# Editing a minibinder against a HigA family antidote protein

The target is a bacterial addiction module antidote protein of the HigA family.

Target sequence: MAKLLKNPHPGEILQEEFLEPLGLSQNALAQAIGVPANRINEIIRGRRGITADTDLRLARFFALSEGYWLRLQNVYDMMEARREVGKAIGKIKPFSASGSAADPPSAPAGRRLYA

Starting binder sequence: MEERFTVEVDDDEVTVYYAGKEIEVTVLAADDLFYFLRVRFTDEDGERRAGYLYVDEDGNIKQADFRRLR

Here is the predicted structure of the unmutated complex.
Amino acid sequence: MAKLLKNPHPGEILQEEFLEPLGLSQNALAQAIGVPANRINEIIRGRRGITADTDLRLARFFALSEGYWLRLQNVYDMMEARREVGKAIGKIKPFSASGSAADPPSAPAGRRLYA
Amino acid sequence: MEERFTVEVDDDEVTVYYAGKEIEVTVLAADDLFYFLRVRFTDEDGERRAGYLYVDEDGNIKQADFRRLR
Repeated sequence: MAKLLKNPHPGEILQEEFLEPLGLSQNALAQAIGVPANRINEIIRGRRGITADTDLRLARFFALSEGYWLRLQNVYDMMEARREVGKAIGKIKPFSASGSAADPPSAPAGRRLYA
Repeated sequence: MEERFTVEVDDDEVTVYYAGKEIEVTVLAADDLFYFLRVRFTDEDGERRAGYLYVDEDGNIKQADFRRLR
């Protein structure tokens, strides 16, 4: 299958991969990590992004690596930004400067291509 | 535990093995450089587990976190 995935908002992953399988309510999570319940609700609804503060709290509570949620947030934000500003970006001319003597070697085989 | 996993990335396809056996994988999210994978597998003690793997294009696991399935 081609890899043009629609990356979910991190709140969808929090709800479907963590809260639902663990039988944990939004209010219980908020209480356990010491944040307002409204913050969790807005994240789950896709109305609020996950910040570093929230990442650290969620990572500790769910025994995930620090930055897990921030990286999911970044992937989502980049996808949305590309969808929103793609034409404008195409009009930006890359900076052209002399001074680079050589390109670095290509990445190893297996580089993914979007379809 | 993560040393028992092998991740193969070939074009757009991700395959994961645990102790030499292919296991269930779902790509939760990805960009040009990395994949967020959820795997489900039976560990050496017979326990069903979920794994959350953060993996680069070459199949190198950068972070792995696990929990027991209910």

All structures and effects here are computed predictions, and none has been confirmed by experiment.

## Step 1

What happens when the binder takes Y54F in strand 5, with Q63T and R67W in strand 6?

The trio is predicted to destabilize the complex greatly, leaving no reliable binding arrangement. In the starting design, Y54 rests against target R71, Q63 hydrogen bonds to that arginine, and R67 bonds to the backbone of target E17. Losing polar contacts may matter, but no single edit can be blamed.

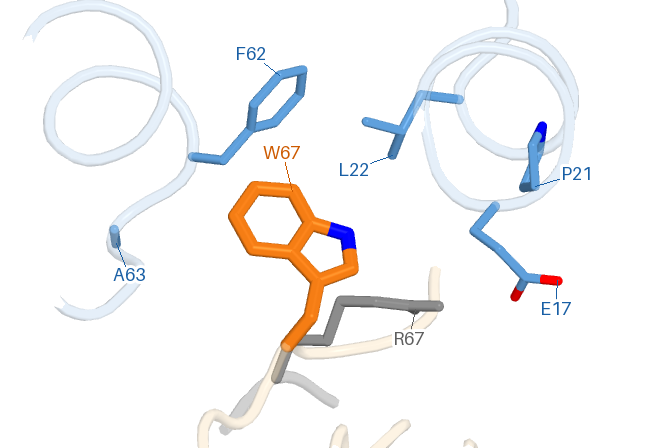
R67W near target E17, P21 and L22, with the old side chain in gray, the new in orange and target residues in blue. These views use one predicted model apiece and draw its polar contacts as dashes; the text goes by what most predictions agree on, which may be fewer bonds.

## Step 2

How does the binder fare with L28Y in strand 3, L33I in a loop and Y54L?

Predicted stability falls. The binder shifts, with Y28 hydrogen bonding to target E17, I33 meeting target R82, and position 54 moving from target R71 to V75. Elsewhere, new salt bridges form, but binder A30 loses its backbone hydrogen bond to target N7 and binder F36 leaves R71. The gains apparently do not cover the losses.

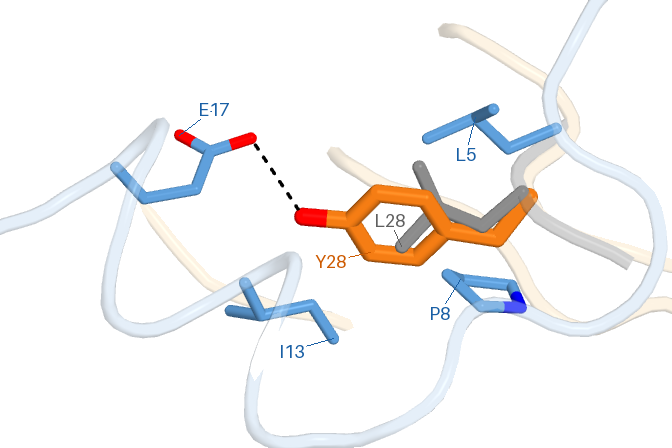
L28Y near target P8, I13 and E17, with the old binder laid onto the new pose.

## Step 3

What does Q63E do alone?

It is predicted to destabilize the complex. A glutamate might seem a natural partner for target R71, yet no salt bridge forms. The hydrogen bond to R71 gives way to one with target S65, and the binder shifts, pulling its V27 off target L5.

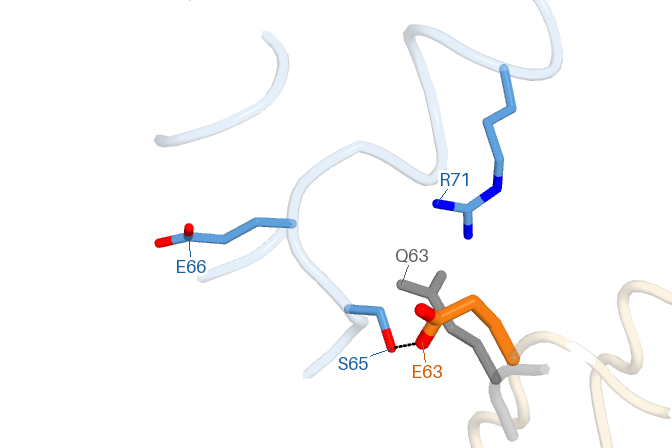
Q63E near target S65, E66 and R71.

## Step 4

What follows from F36I and R38K in strand 4, plus D65L in strand 6?

A large destabilization is predicted, and the binder finds no dependable placement. In the current lead, F36 lies against target R71, L72 and V75, R38 forms a salt bridge with target E17, and D65 hydrogen bonds to both the backbone and side chain of target S65. Leucine's side chain cannot make those bonds, though all three edits could contribute.

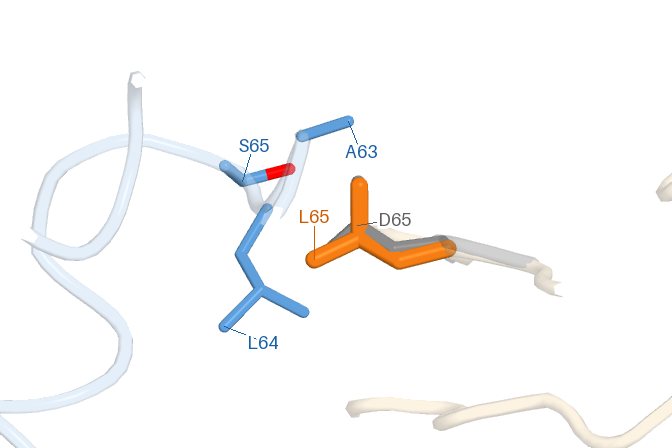
D65L near target A63, L64 and S65, with the variant laid onto the earlier pose.

## Step 5

What about F36V with the loop edits D12I and R70M?

These are predicted to destabilize the complex severely, with no trustworthy pose. Binder D12 originally touches target K3, while R70 has no regular partner. Both variants that shrink F36 fare badly, suggesting that its broad ring suits the helical surface it covers, although neither tests it alone.

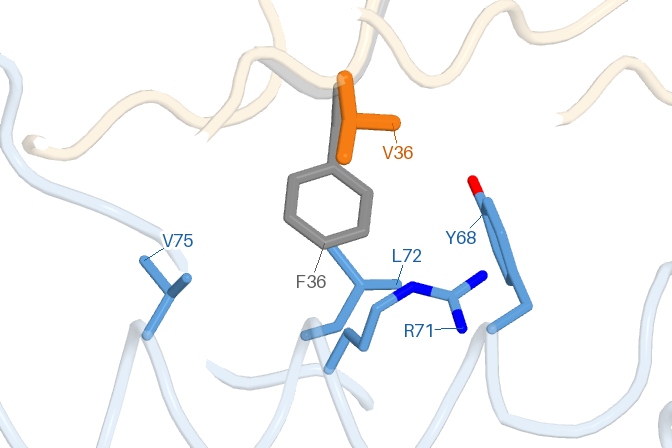
F36V near target R71, L72 and V75, with the variant laid onto the earlier pose.

## Step 6

How do Y52F and Y54R in strand 5 combine with the loop edit E57Y?

They are predicted to stabilize the complex, and this variant becomes the current lead. The pose shifts, and F52 gives up tyrosine's hydrogen bond to target E17 while still lying against E17 and F18 and now reaching Y68. A nonpolar ring plausibly suits these aromatic neighbors. Binder R54 rests on target R71 despite their like charges, and Y57 has no consistent contact. Credit cannot be divided among the three.

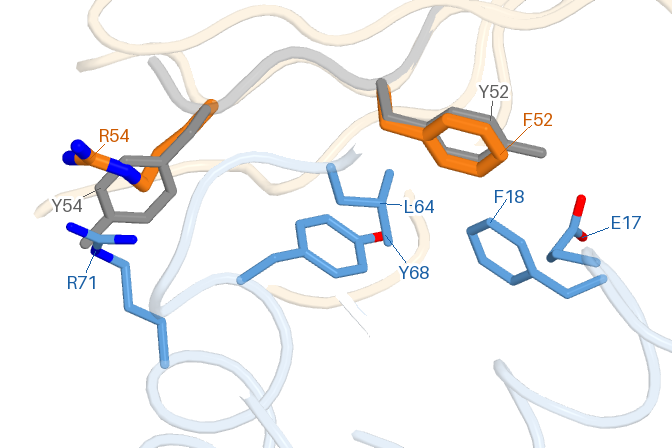
Y52F and Y54R near target E17, F18, Y68 and R71.

## Step 7

What does reversing a loop charge with K21E do?

Predicted stability is about the same, so the edit is dropped. Neither side chain engages the target.

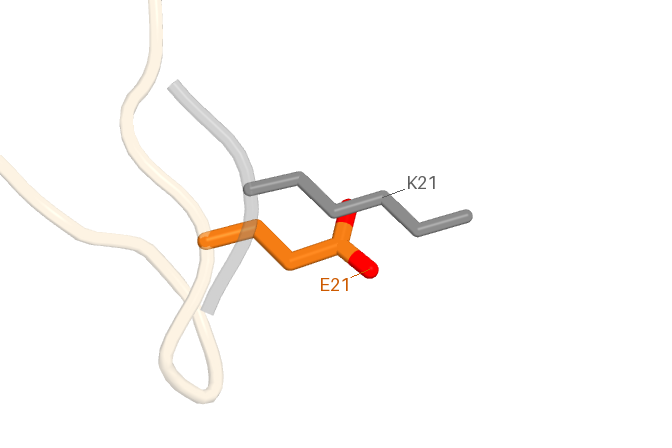
K21E, with no target residue close enough to be drawn.

## Step 8

What is the effect of R67V in strand 6?

This edit is predicted to stabilize the complex and joins the current lead. Valine gives up arginine's hydrogen bond to the backbone of target E17 but keeps the contact with target L22. A compact hydrophobic side chain, well suited to a strand, may fit beside that leucine better than a long, charged one. Bulky tryptophan in step 1 was never tested alone.

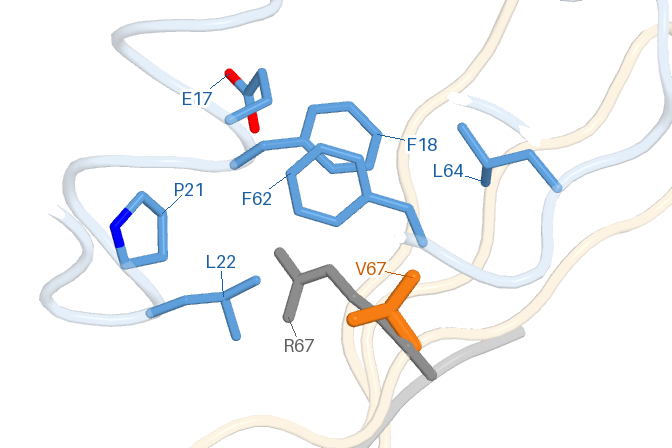
R67V near target E17, F18, P21 and L22.

## Step 9

What comes of T26K in strand 3, Q63E and the loop edit R70Q?

Together they are predicted to stabilize the complex, and all three are carried forward. K26 adds a salt bridge to target E17 where threonine had no partner. Q70 turns a glancing contact into packing and a hydrogen bond with the backbone of target L22. E63 now forms the salt bridge with target R71 that was missing in step 3. Its value may depend on the surrounding edits, or its companions may supply the gain.

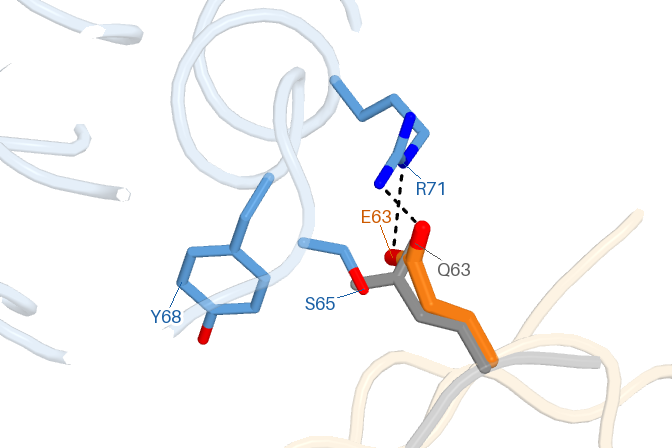
Q63E near target S65, Y68 and R71.

## Step 10

What do V14A in strand 2, D31N in a loop and T42I in strand 4 do?

They leave predicted stability essentially unchanged and are not kept. Positions 14 and 42 make no lasting target contact. N31 touches target V75 just as aspartate does, so this contact seems not to need a charge.

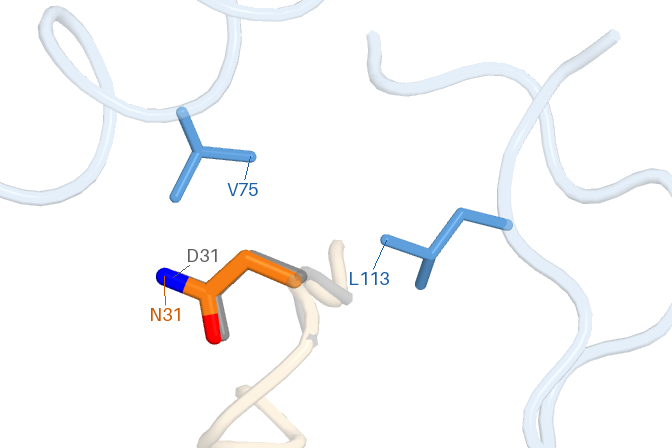
D31N near target V75 and L113.

## Step 11

How does the binder respond to L33E, Y35M in strand 4 and E47N in strand 5?

No clear change in stability is predicted, and the current lead stands. E33 only brushes target R111, while positions 35 and 47 have no regular partner before or after.

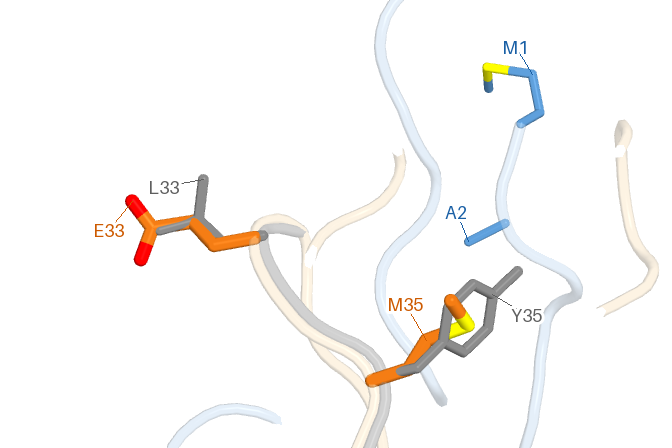
Y35M and L33E, with target M1 and A2.

## Step 12

And L33E by itself?

The predicted effect is neutral, and the edit is set aside. Neither leucine nor glutamate holds a target contact from this loop.

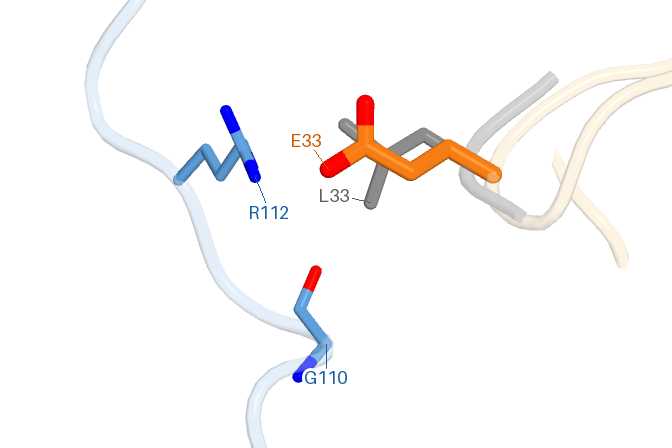
L33E with target G110 and R112.

## Step 13

What if the loop edits R4K, D31N and L33E come together?

The complex is predicted to be about as stable as before, so none is adopted. N31 stays on target V75, and positions 4 and 33 remain unengaged. A new contact between binder Y57 and target A2 brings no evident benefit.

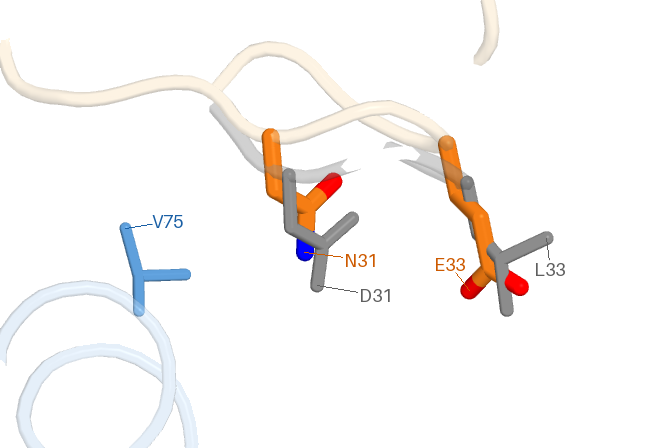
D31N and L33E with target V75.

## Step 14

What results from K26A and A29W in strand 3, along with E63Q?

The set is predicted to destabilize the complex sharply. The salt bridges to target E17 and R71 from positions 26 and 63 disappear. W29 presses on target L72 and V75, which alanine only grazes, while binder F36 loses L72, D31 loses V75 and A30 loses its bond to target N7. The large ring may crowd out its neighbors, but that cannot be separated from the loss of the charge pairs.

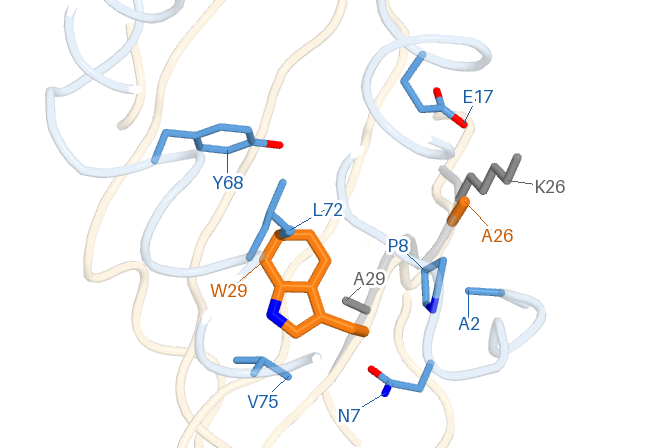
A29W and K26A near target N7, E17, L72 and V75.

## Step 15

How do L28Y and A30Q in strand 3 work with F52R?

A steep loss of stability is predicted, with no credible pose remaining. In the current lead, L28 nestles against target I13 and E17, A30 bonds to target N7 through the backbone, and F52 meets target F18 and Y68. Larger side chains on strand 3, or a charge among those aromatic rings, could each be disruptive.

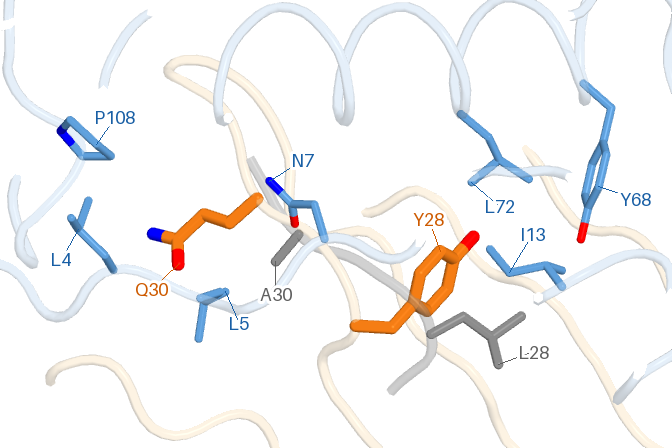
L28Y and A30Q near target N7, I13, Y68 and L72.

## Step 16

What does the loop edit I23V do?

It makes no appreciable difference to predicted stability and is not retained. Both side chains stay clear of the target.

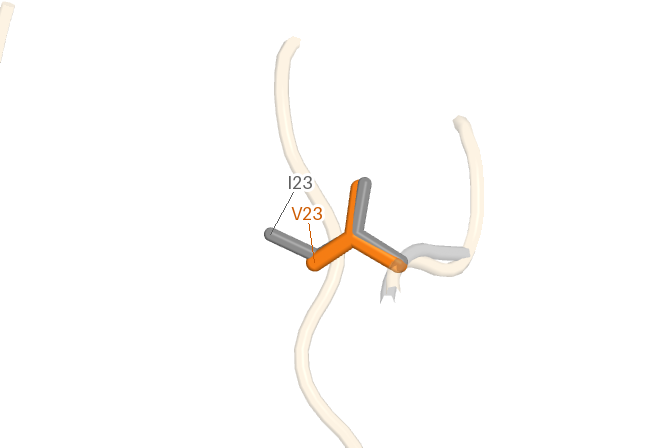
I23V, with no target residue close enough to be drawn.

## Step 17

What happens with L28F, R54N and, in strand 6, R68D?

These edits are predicted to destabilize the complex strongly. F28 keeps target I13 but trades E17 for L72. The shorter N54 scarcely reaches target R71, and position 68 only skims target L22 either way. Every variant with an aromatic residue at 28 fares worse, though always alongside other edits.

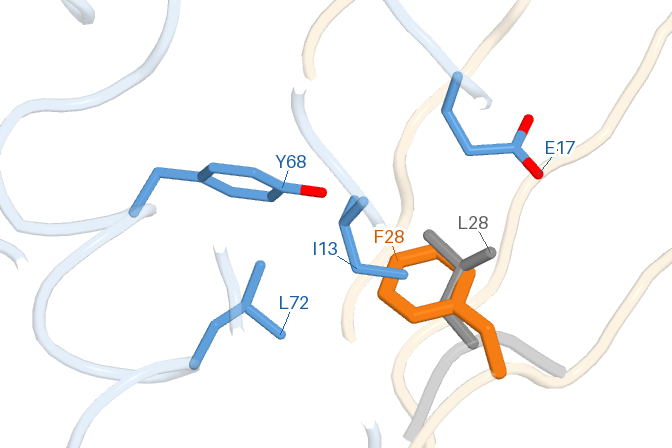
L28F near target I13, E17, Y68 and L72.

## Step 18

What is the effect of V27I in strand 3?

Predicted stability holds roughly level, and the current lead is kept. Neither residue maintains a target contact in this pose, so the extra methyl group appears to add nothing.

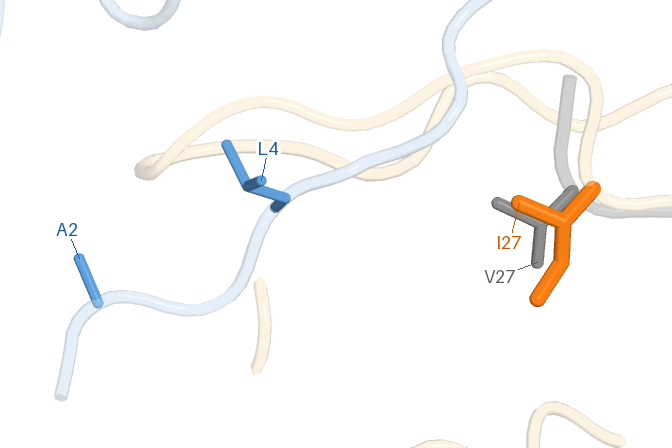
V27I with target A2 and L4.

## The final design

The best design is the one from step 9, carrying T26K, Y52F, Y54R, E57Y, Q63E, R67V and R70Q. It is predicted to form a much more stable complex than the starting binder, with a confidently modelled interface.

Final binder sequence: MEERFTVEVDDDEVTVYYAGKEIEVKVLAADDLFYFLRVRFTDEDGERRAGFLRVDYDGNIKEADFVRLQ

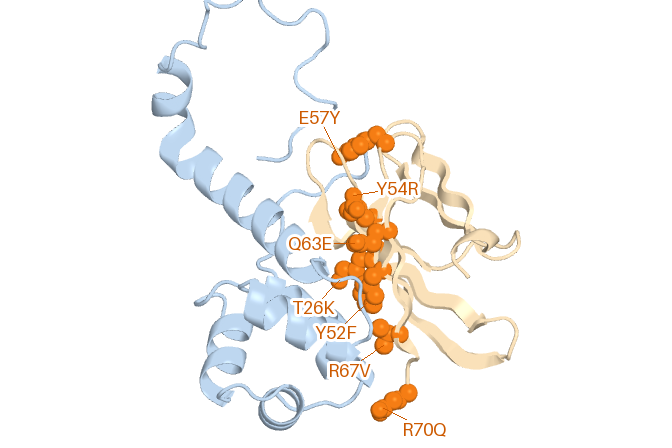
The final complex, with the target in pale blue, the binder in pale orange and side chains that differ from the start as orange spheres.

## What this target wants from a binder

The predictions favor positive side chains around target E17, supplied by binder K26, R38 and R40. They also favor hydrophobic cover: L28 against target I13, F36 across target R71, L72 and V75, and F52 beside target F18 and Y68. Near target L22, a compact valine at binder position 67 is the only gain shown by a lone edit.

Polar contacts complete the modelled interface, with binder A30 bonding to target N7, D65 to target S65 and Q70 to the backbone of target L22. Target R71 is met by binder R54 and E63, although that glutamate appears in an improved design only in company with other edits.

The predictions argue against shrinking F36, adding bulk at binder positions 28 to 30, placing a charge at 52 or making 65 nonpolar, though each warning rests on combined edits. The substitutions tried at binder positions 21, 23, 27 and 33 make little predicted difference on their own.